# Mutants of a helical minibinder against a bacterial solute-binding protein

A phenylalanine on a surface helix marks this site on the target, a solute-binding protein family 3/N-terminal domain-containing protein from Betaproteobacteria. Charged side chains and proline-containing loops lie around it. All structures here were computed, and each outcome reflects a predicted assessment of the interface, with no affinity measured.

Target sequence: MSGHFENRLESPMRTALRLATACLVMSLTLAAHALTFRAASDPYPPYGDPKHPDGGLGIEIIRAAYKTQGHEVTMEYVPWARAEAGVKNGTYDILPFTWRTDAREKVLLFSAPFAVGNVRFIKRKGDPFNFQGMESLEGKRIGVIQGYGYSDAFAQSTGFMRENGKDLPTNVHKLLLKHLDLTIEDETVARAALFADGPDMLEQIEFVKTPLAVNPLYITAGMQNPLAQEIISAFNKGLEIIKANGTYDRIFKKYGVERSVR

Starting binder, 85 residues: DSSLDMLKNIGPGYLSFYAEDFFEDAGDEEGLKLVEEFEKLVQEYEEVEDSAEDDDDEEAEKAAKKLMKKMAKALKKIYERMKKQ

Here is the predicted structure of the unmutated complex.
């Protein structure tokens, strides 16, 4: 009896091994494909805007940059001081719209800048005040937002009073009631926030001609976050890609904000 | 003129979005007509500005400046209407 017919079928073990290998490769591919980073900030129109269906100019840049790297970003709006504390302790992955300060450089990793703006004092219309260095602030009551960096020179200076307000429209209201002498914000952000809140306040204020600072705008990650290097390097690489392919310019044109990072 | 200053600092597309949202929320149809007029001027301005950039056309630059003033006037009407709400 010499007719053993062997059908050249694969063994069940070899079939199972090939299926397990395919599942492992597929699982590794899927795991390498999608990181989702949690961003948090206060409202910062036109850059981060909870009312805008596309999230705002800065949110679109950030999402477009990360999309080139296979990553996604979620956005949560909380008070700035909470967002900054959260990125430092790992509650959030990204602190968008960050101004560089010496204190922040010790604990946060910074991206390349993706925007820049003029941080200006805001006064009542007709006030003769002009900014002539920190000493020109002597005796002033100045409305600030808690945890904002504005500049290192401002943060280190004394001789004036800082009064925390909830947001810029609140500080402008206090300014108009003469409870403050000055307040501060990026001019573009101030104009957007006050227009959205009803433009009546815009007609009653002036922006001080000499800016406090010209501040680049960054994303940051906490140095203690195990993903911090990937968060920053993926953004930087994605930012270069969207600048080269025209997406960066298209987004800025969509919002009509002047591109100042050159 | 605060309207002209606004247009130099924030794009008309962003401003028209906020004004439209404001007037839709208020149910202000006359406000929405003002936004439509503004958007029409914005479109004309963008077309002229693209021509001026392409070939240093002095006539296109003059037309763009004229349209910017018209946009500032239209934006002022929107401001005044918003203040009535």
């Amino acid at each position: 009896m010499s007719g053993h017919f062997e059908n050249r079928l694969e063994s069940p073990m070899r079939t199972a091994l090939r299926l397990a290998t395919a599942c492992l490769v597929m699982s590794l591919t899927l795991a390498a494909h999608a990181l989702t980073f949690r961003a948090a900030s206060d409202p910062y129109p036109p850059y981060g805007d909870p009312k805008h269906p596309d999230g705002g100019l800065g949110i679109e840049i950030i999402r477009a940059a990360y999309k080139t790297q296979g990553h996604e970003v979620t956005m949560e709006y909380v008070p700035w001081a909470r967002a900054e504390a959260g990125v430092k302790n790992g509650t959030y992955d990204i602190l968008p719209f960050t101004w560089r300060t010496d204190a922040r450089e010790k604990v946060l990793l910074f991206s390349a800048p993706f925007a820049v703006g003029n941080v200006r004092f805001i006064k009542r219309k007709g006030d003769p005040f002009n900014f002539q260095g920190m000493e020109s602030l002597e005796g002033k009551r100045i409305g600030v937002i808690q945890g904002y960096g504005y500049s290192d020179a401002f943060a280190q200076s004394t001789g004036f009073m800082r009064e925390n307000g909830k947001d810029l429209p609140t500080n402008v209201h206090k300014l108009l009631l003469k409870h403050l002498d000055l307040t501060i914000e990026d001019e573009t952000v101030a104009r957007a926030a006050l227009f959205a809140d009803g433009p009546d306040m815009l007609e009653q204020i002036e922006f001080v001609k000499t800016p406090l600072a010209v501040n680049p705008l960054y994303i940051t990650a906490g140095m203690q976050n195990p993903l911090a290097q990937e968060i920053i390097s993926a953004f930087n690489k994605g930012l270069e890609i969207i600048k080269a392919n025209g997406t960066y310019d298209r987004i800025f044109k969509k919002y009509g904000v002047e591109r100042s990072v050159r | 003129d605060s309207s002209l200053d606004m247009l130099k600092n924030i794009g008309p597309g962003y401003l028209s979005f906020y004004a439209e949202d404001f007037f839709e929320d208020a149910g202000d149809e006359e406000g929405l007509k003002l936004v439509e007029e503004f958007e029409k001027l914005v479109q004309e301005y963008e077309e002229v500005e693209d021509s001026a950039e392409d070939d240093d056309d002095e006539e296109a630059e003059k037309a763009a400046k004229k349209l910017m003033k018209k946009m500032a006037k239209a934006l002022k009407k929107i401001y005044e209407r918003m203040k009535k709400q």

The starting design, which served as the first running best, surrounded target Phe195 with binder Met6, Leu15, Tyr18, Leu75, Tyr79 and Met82. Each mutant was built on the running best and compared with it.

## 1. Phe17 and Tyr18

With glutamate in place of Phe17 and asparagine in place of Tyr18, predicted affinity fell sharply. In binder helix 2, Phe17 had rested against target His52 and Pro53, while Tyr18 had hydrogen-bonded to target Asp49 and touched Phe195 and Ala196. The mutant could not be placed reliably. Losing two aromatic rings probably removed much of the contact surface, though the mutations' separate effects were unresolved.

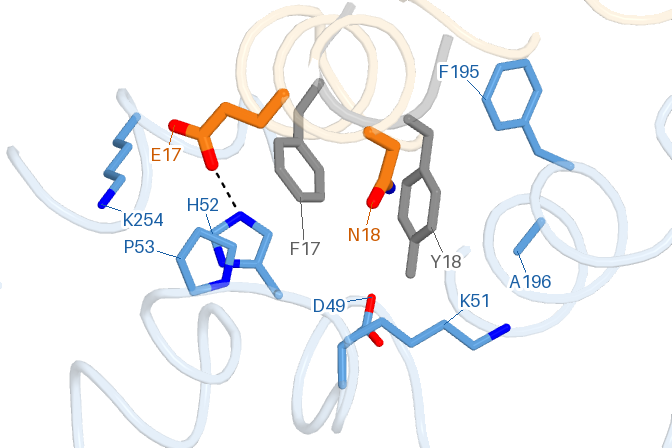
Glutamate in place of Phe17 and asparagine in place of Tyr18 near target Asp49, His52, Pro53 and Phe195, with old side chains gray, new ones orange and target residues blue. Dashes in these pictures mark polar contacts in a single prediction; the discussion ignores those that don't recur across predictions.

## 2. Phe17

Aspartate in place of Phe17 was expected to reduce affinity. No dependable binding arrangement emerged. A short, charged side chain was presumably a poor substitute for a ring lying against target His52 and Pro53.

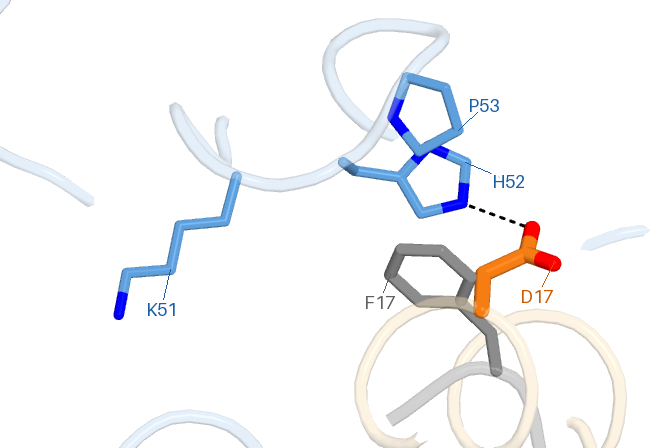
Aspartate in place of Phe17, beside target Lys51, His52 and Pro53.

## 3. Tyr79

Alanine in place of Tyr79 was predicted to be harmless, and the running best was unchanged. This helix 4 tyrosine had contacted target Phe195, whereas alanine touched Pro199. The ring appeared dispensable here, perhaps because other binder residues still covered Phe195.

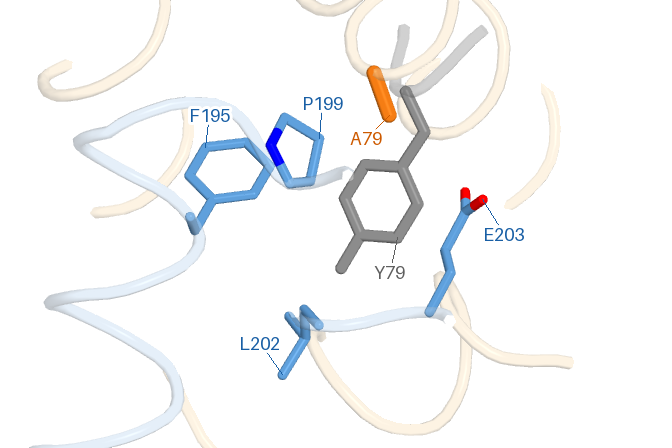
Alanine in place of Tyr79, near target Phe195 and Pro199.

## 4. Met6 and Leu15

Phenylalanine in place of Met6, together with methionine in place of Leu15, was predicted to destabilize the complex severely. Met6 in helix 1 had lain against target Arg191 and Phe195, and Leu15 in helix 2 against Phe195. The mutant's position on the target was uncertain. Both replacements were hydrophobic, suggesting that shape mattered, but either could have been responsible.

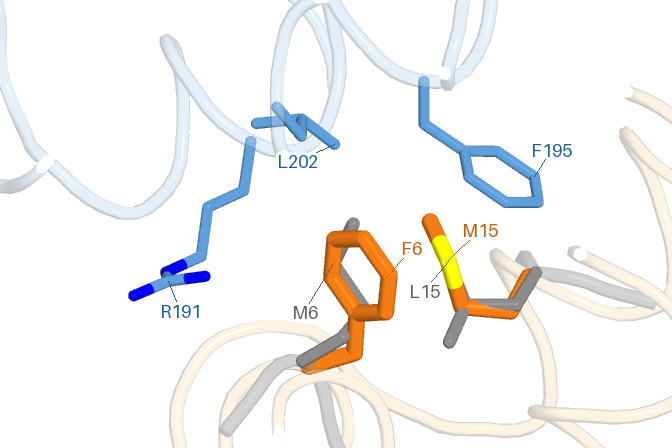
Phenylalanine in place of Met6 and methionine in place of Leu15, with target Arg191, Phe195 and Leu202.

## 5. Asp50 and Tyr79

The mutant with asparagine in place of Asp50 and leucine in place of Tyr79 was computed to be unfavorable. Asp50 in helix 3 had formed a salt bridge with target Lys253, and Tyr79 had touched Phe195. No trustworthy model of the complex resulted. Since alanine had been tolerated at 79, the lost charge or the branched shape of leucine might have contributed, but neither was isolated.

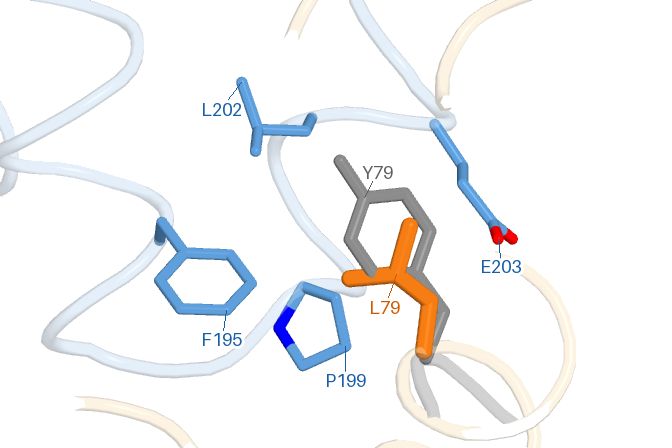
Leucine in place of Tyr79, near target Phe195, Pro199 and Leu202.

## 6. Phe17 and Glu80

Predicted affinity held steady with tryptophan in place of Phe17 and glycine in place of Glu80, and neither was kept. Tryptophan preserved the contacts with target His52 and Pro53 and also reached Lys51, consistent with this loop accepting a flat ring. Glycine in helix 4 removed a negative charge near target Glu203 and made no lasting contact. Opposing effects could have cancelled.

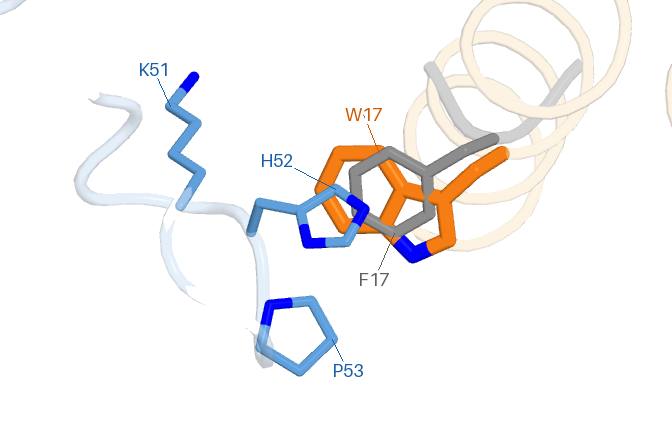
Tryptophan in place of Phe17, beside target Lys51, His52 and Pro53.

## 7. Asp50

Glutamate in place of Asp50 was computed to be neutral and was not retained. The longer side chain lost the salt bridge to target Lys253 and found no consistent partner. That bridge therefore seemed to contribute little, making its loss alone a doubtful explanation for mutant 5.

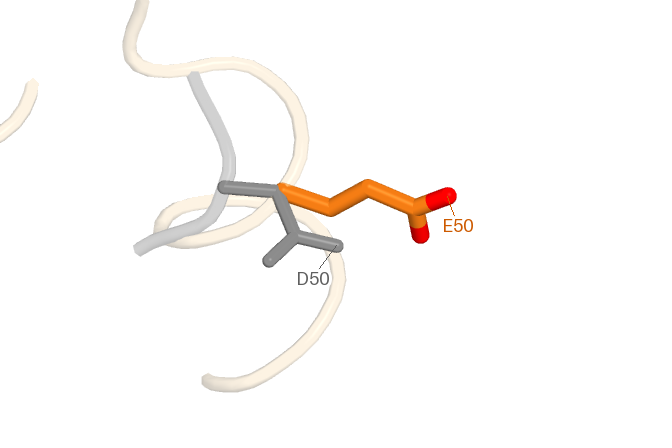
Glutamate in place of Asp50, with the old binder laid onto the new pose and no target residue near enough to draw.

## 8. Gly11 and Leu15

Aspartate in place of Gly11 and methionine in place of Leu15 were together predicted to be very harmful. Gly11, in the loop before helix 2, had made a backbone-to-backbone hydrogen bond with target Tyr255, and Leu15 had contacted Phe195. The modelled binder had no well-defined placement. A side chain at 11 might have obstructed the close backbone approach, although Met15, shared with mutant 4, was also a possible cause.

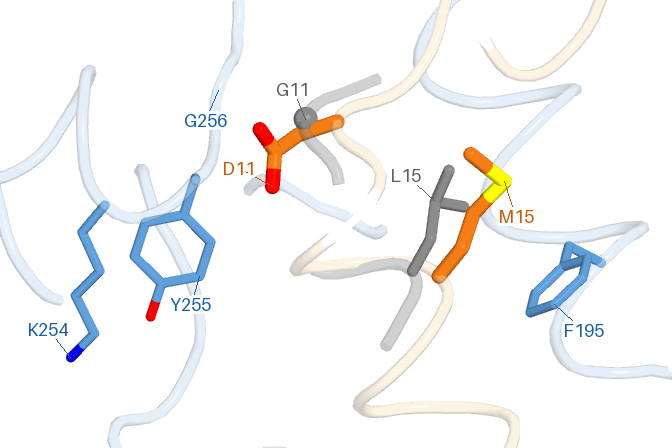
Aspartate in place of Gly11 and methionine in place of Leu15, with target Phe195 and Tyr255.

## 9. Ser2 and Met6

Valine in place of Ser2, combined with leucine in place of Met6, was expected to enhance affinity, and this mutant became the running best. Ser2 had only grazed target Glu203, whereas valine nestled against Leu202 and Glu203. Position 6 kept Phe195 and exchanged Arg191 for Leu202, while binder Tyr79 gained contact with Glu203. The two helix 1 mutations plausibly extended the hydrophobic interface onto Leu202.

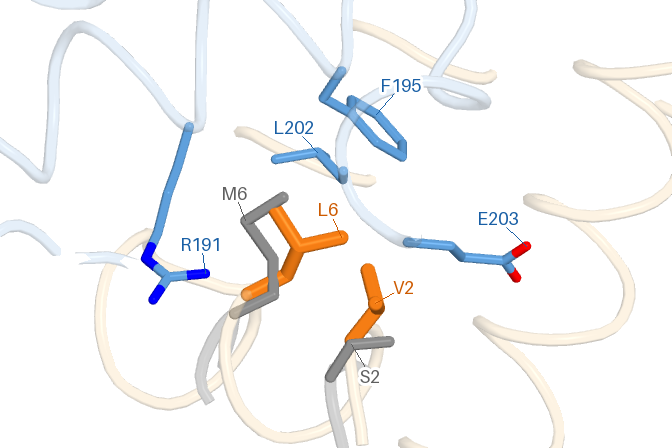
Valine in place of Ser2 and leucine in place of Met6, with target Arg191, Phe195, Leu202 and Glu203.

## 10. Lys83

Predicted affinity rose with leucine in place of Lys83, which was carried forward. Near the end of helix 4, lysine had touched target Asp200 and formed a salt bridge with Glu203. Leucine kept the Asp200 contact without the bridge, and binder Glu80 no longer sat close to the like-charged Glu203. Relief of that repulsion may have outweighed the loss of an exposed ion pair.

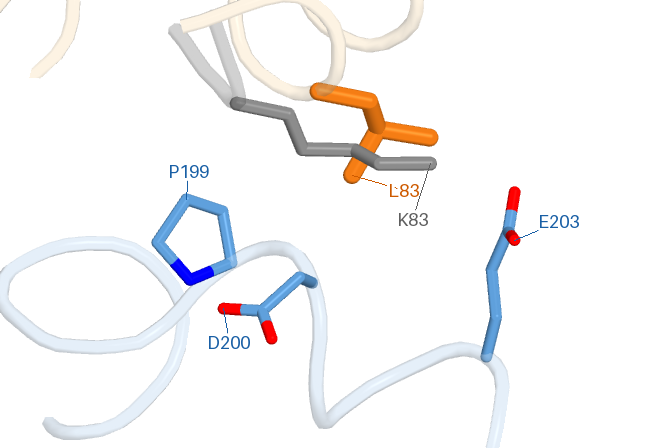
Leucine in place of Lys83, near target Pro199, Asp200 and Glu203.

## 11. Gly11 and Leu15

Glutamine in place of Gly11 with phenylalanine in place of Leu15 was computed to be strongly unfavorable. Glycine had bonded to the backbone of target Tyr255 and leucine had abutted Phe195, but the mutant's contacts could not be assigned with confidence. Both replacements added bulk, so crowding at either position was plausible.

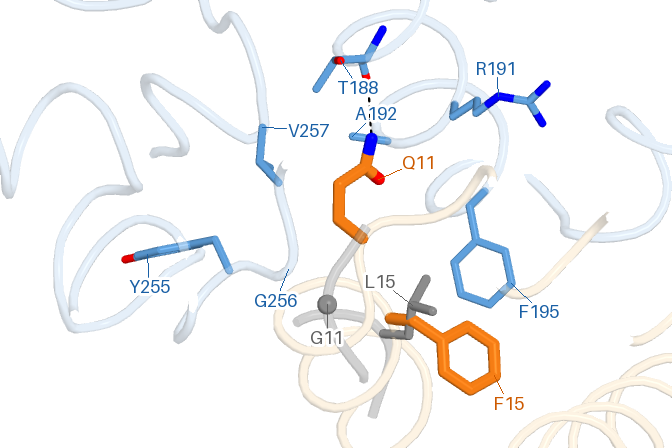
Glutamine in place of Gly11 and phenylalanine in place of Leu15, with target Ala192, Phe195 and Tyr255.

## 12. Val2

Aspartate in place of Val2 was predicted to destabilize the complex. It gave up the packing against target Leu202 and Glu203 and brought a negative charge near Glu203, a likely repulsion. Binder Tyr79 and Leu83 also lost contacts around target Pro199, Asp200 and Glu203. New contacts from binder Asn9 to target Thr188, and from binder Phe22 to target Asp197 and Gly198, evidently did not compensate.

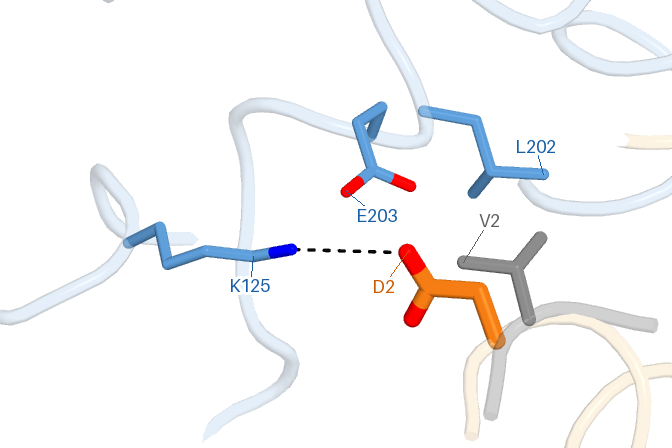
Aspartate in place of Val2, near target Leu202 and Glu203.

## 13. Leu6

Threonine in place of Leu6 was expected to reduce affinity greatly. Leucine had spanned target Phe195 and Leu202, whereas threonine contacted neither and hydrogen-bonded to Arg191. Although binder Leu75 regained contact with Phe195, the small polar residue probably left the hydrophobic patch poorly covered.

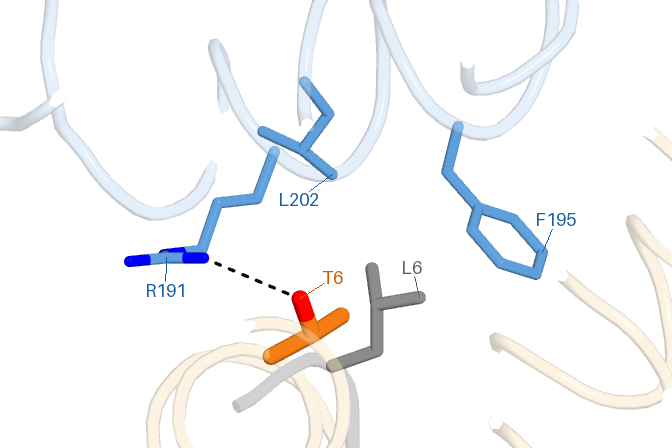
Threonine in place of Leu6, with target Arg191, Phe195 and Leu202.

## 14. Tyr14

With alanine in place of Tyr14, predicted affinity fell. This helix 2 tyrosine had fitted among target Pro46, His52 and Tyr255 and hydrogen-bonded to Asp49. Those side-chain contacts vanished. The backbone bond to Tyr255 passed from binder Gly11 to Gly13 and Ala14, and binder Asn9 gained a hydrogen bond to target Thr188. This rearrangement apparently could not replace the ring and its hydroxyl.

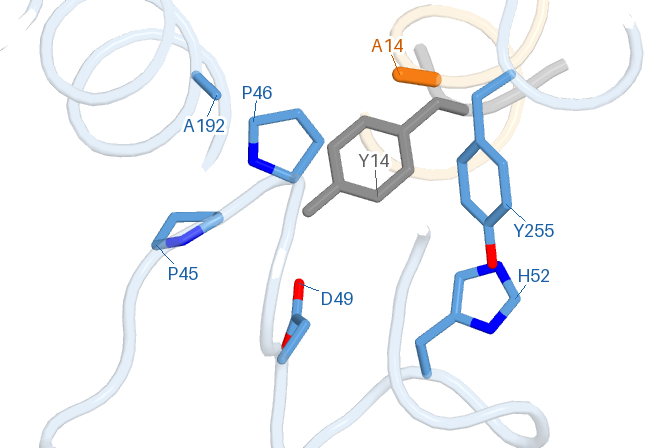
Alanine in place of Tyr14, with target Pro46, Asp49, His52 and Tyr255.

## 15. Asp5 and Asn9

Glutamate in place of Asp5 and histidine in place of Asn9 were jointly predicted to be helpful, giving a new running best. Both original helix 1 residues had simply touched target Arg191. The longer glutamate formed a salt bridge with it, despite approaching the like-charged Glu187. Histidine lay against both target residues and hydrogen-bonded to Glu187. Better polar pairing was the likely reason, though neither mutation was tested alone.

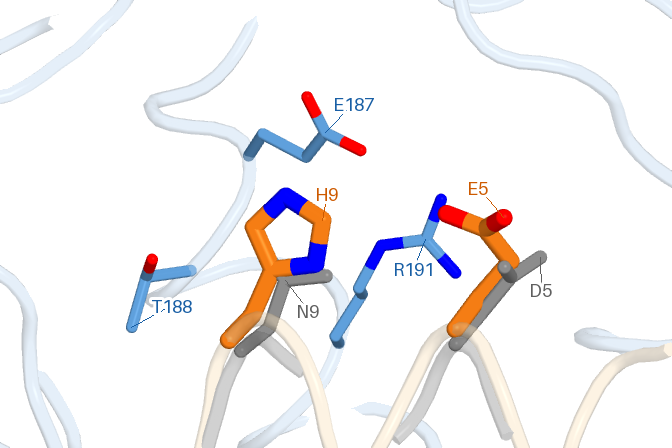
Glutamate in place of Asp5 and histidine in place of Asn9, near target Glu187 and Arg191.

## 16. Ala72 and Leu83

Valine in place of Ala72 with lysine in place of Leu83 left predicted affinity essentially unchanged, and the running best stood. Position 72 in helix 4 made no persistent target contact either way. Lysine lost leucine's contact with target Pro199, kept Asp200 and restored the Glu203 salt bridge, while binder Glu80 again approached Glu203. Binder Asp21 also paired with target Lys51, and Leu75 touched Phe195. These gains may have offset the repulsion, so leucine's advantage seemed to depend on context.

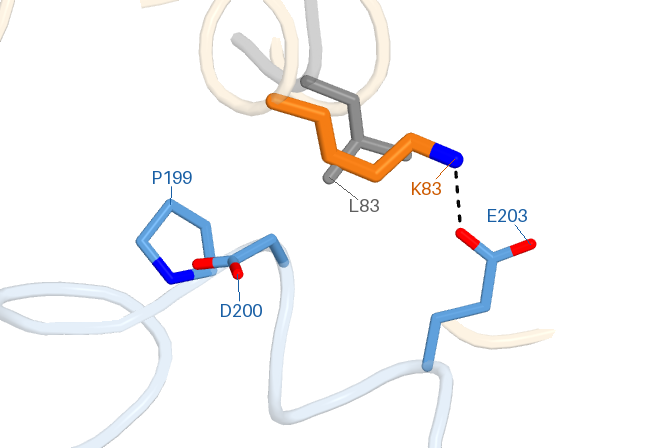
Lysine in place of Leu83, near target Pro199, Asp200 and Glu203.

## The final design

Mutant 15 was the overall best, carrying Val2, Glu5, Leu6, His9 and Leu83. Its interface was modelled with confidence, and its predicted affinity was far above that of the start.

Final sequence: DVSLELLKHIGPGYLSFYAEDFFEDAGDEEGLKLVEEFEKLVQEYEEVEDSAEDDDDEEAEKAAKKLMKKMAKALKKIYERMLKQ

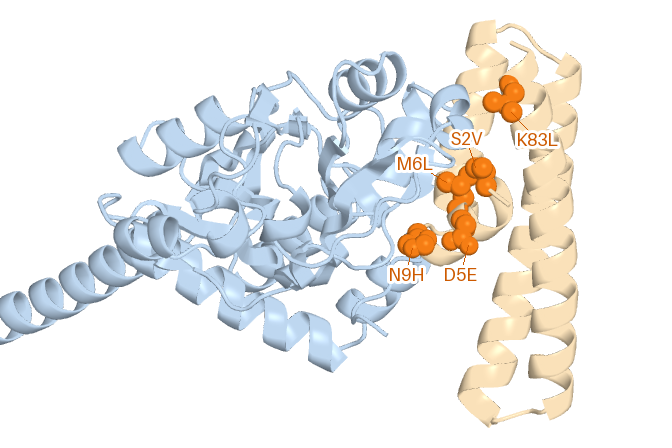
The whole final complex, with the target pale blue, the binder pale orange and side chains that differ from the start as orange spheres.

## What the target wanted from a binder

The predictions favored hydrophobic cover over target Phe195 and Leu202, with leucine at binder position 6 and valine at 2, supported by Leu15, Tyr18 and Met82. Along the target loops, they favored tyrosine at 14, bonded to Asp49, and an aromatic ring at 17 against His52 and Pro53. Glycine at 11 and leucine at 15 were the safest choices, although neither was varied alone.

At the edges, the predictions favored Glu5 and His9 together against target Arg191 and Glu187, and, less consistently, leucine at 83 beside Pro199 and Asp200. The Asp50 salt bridge appeared optional, as did the Tyr79 ring in the starting design. The changes to avoid, by these predictions, were a small polar residue at 6, truncation of Tyr14, and an acidic side chain at 17 or at 2, where it faced target Glu203.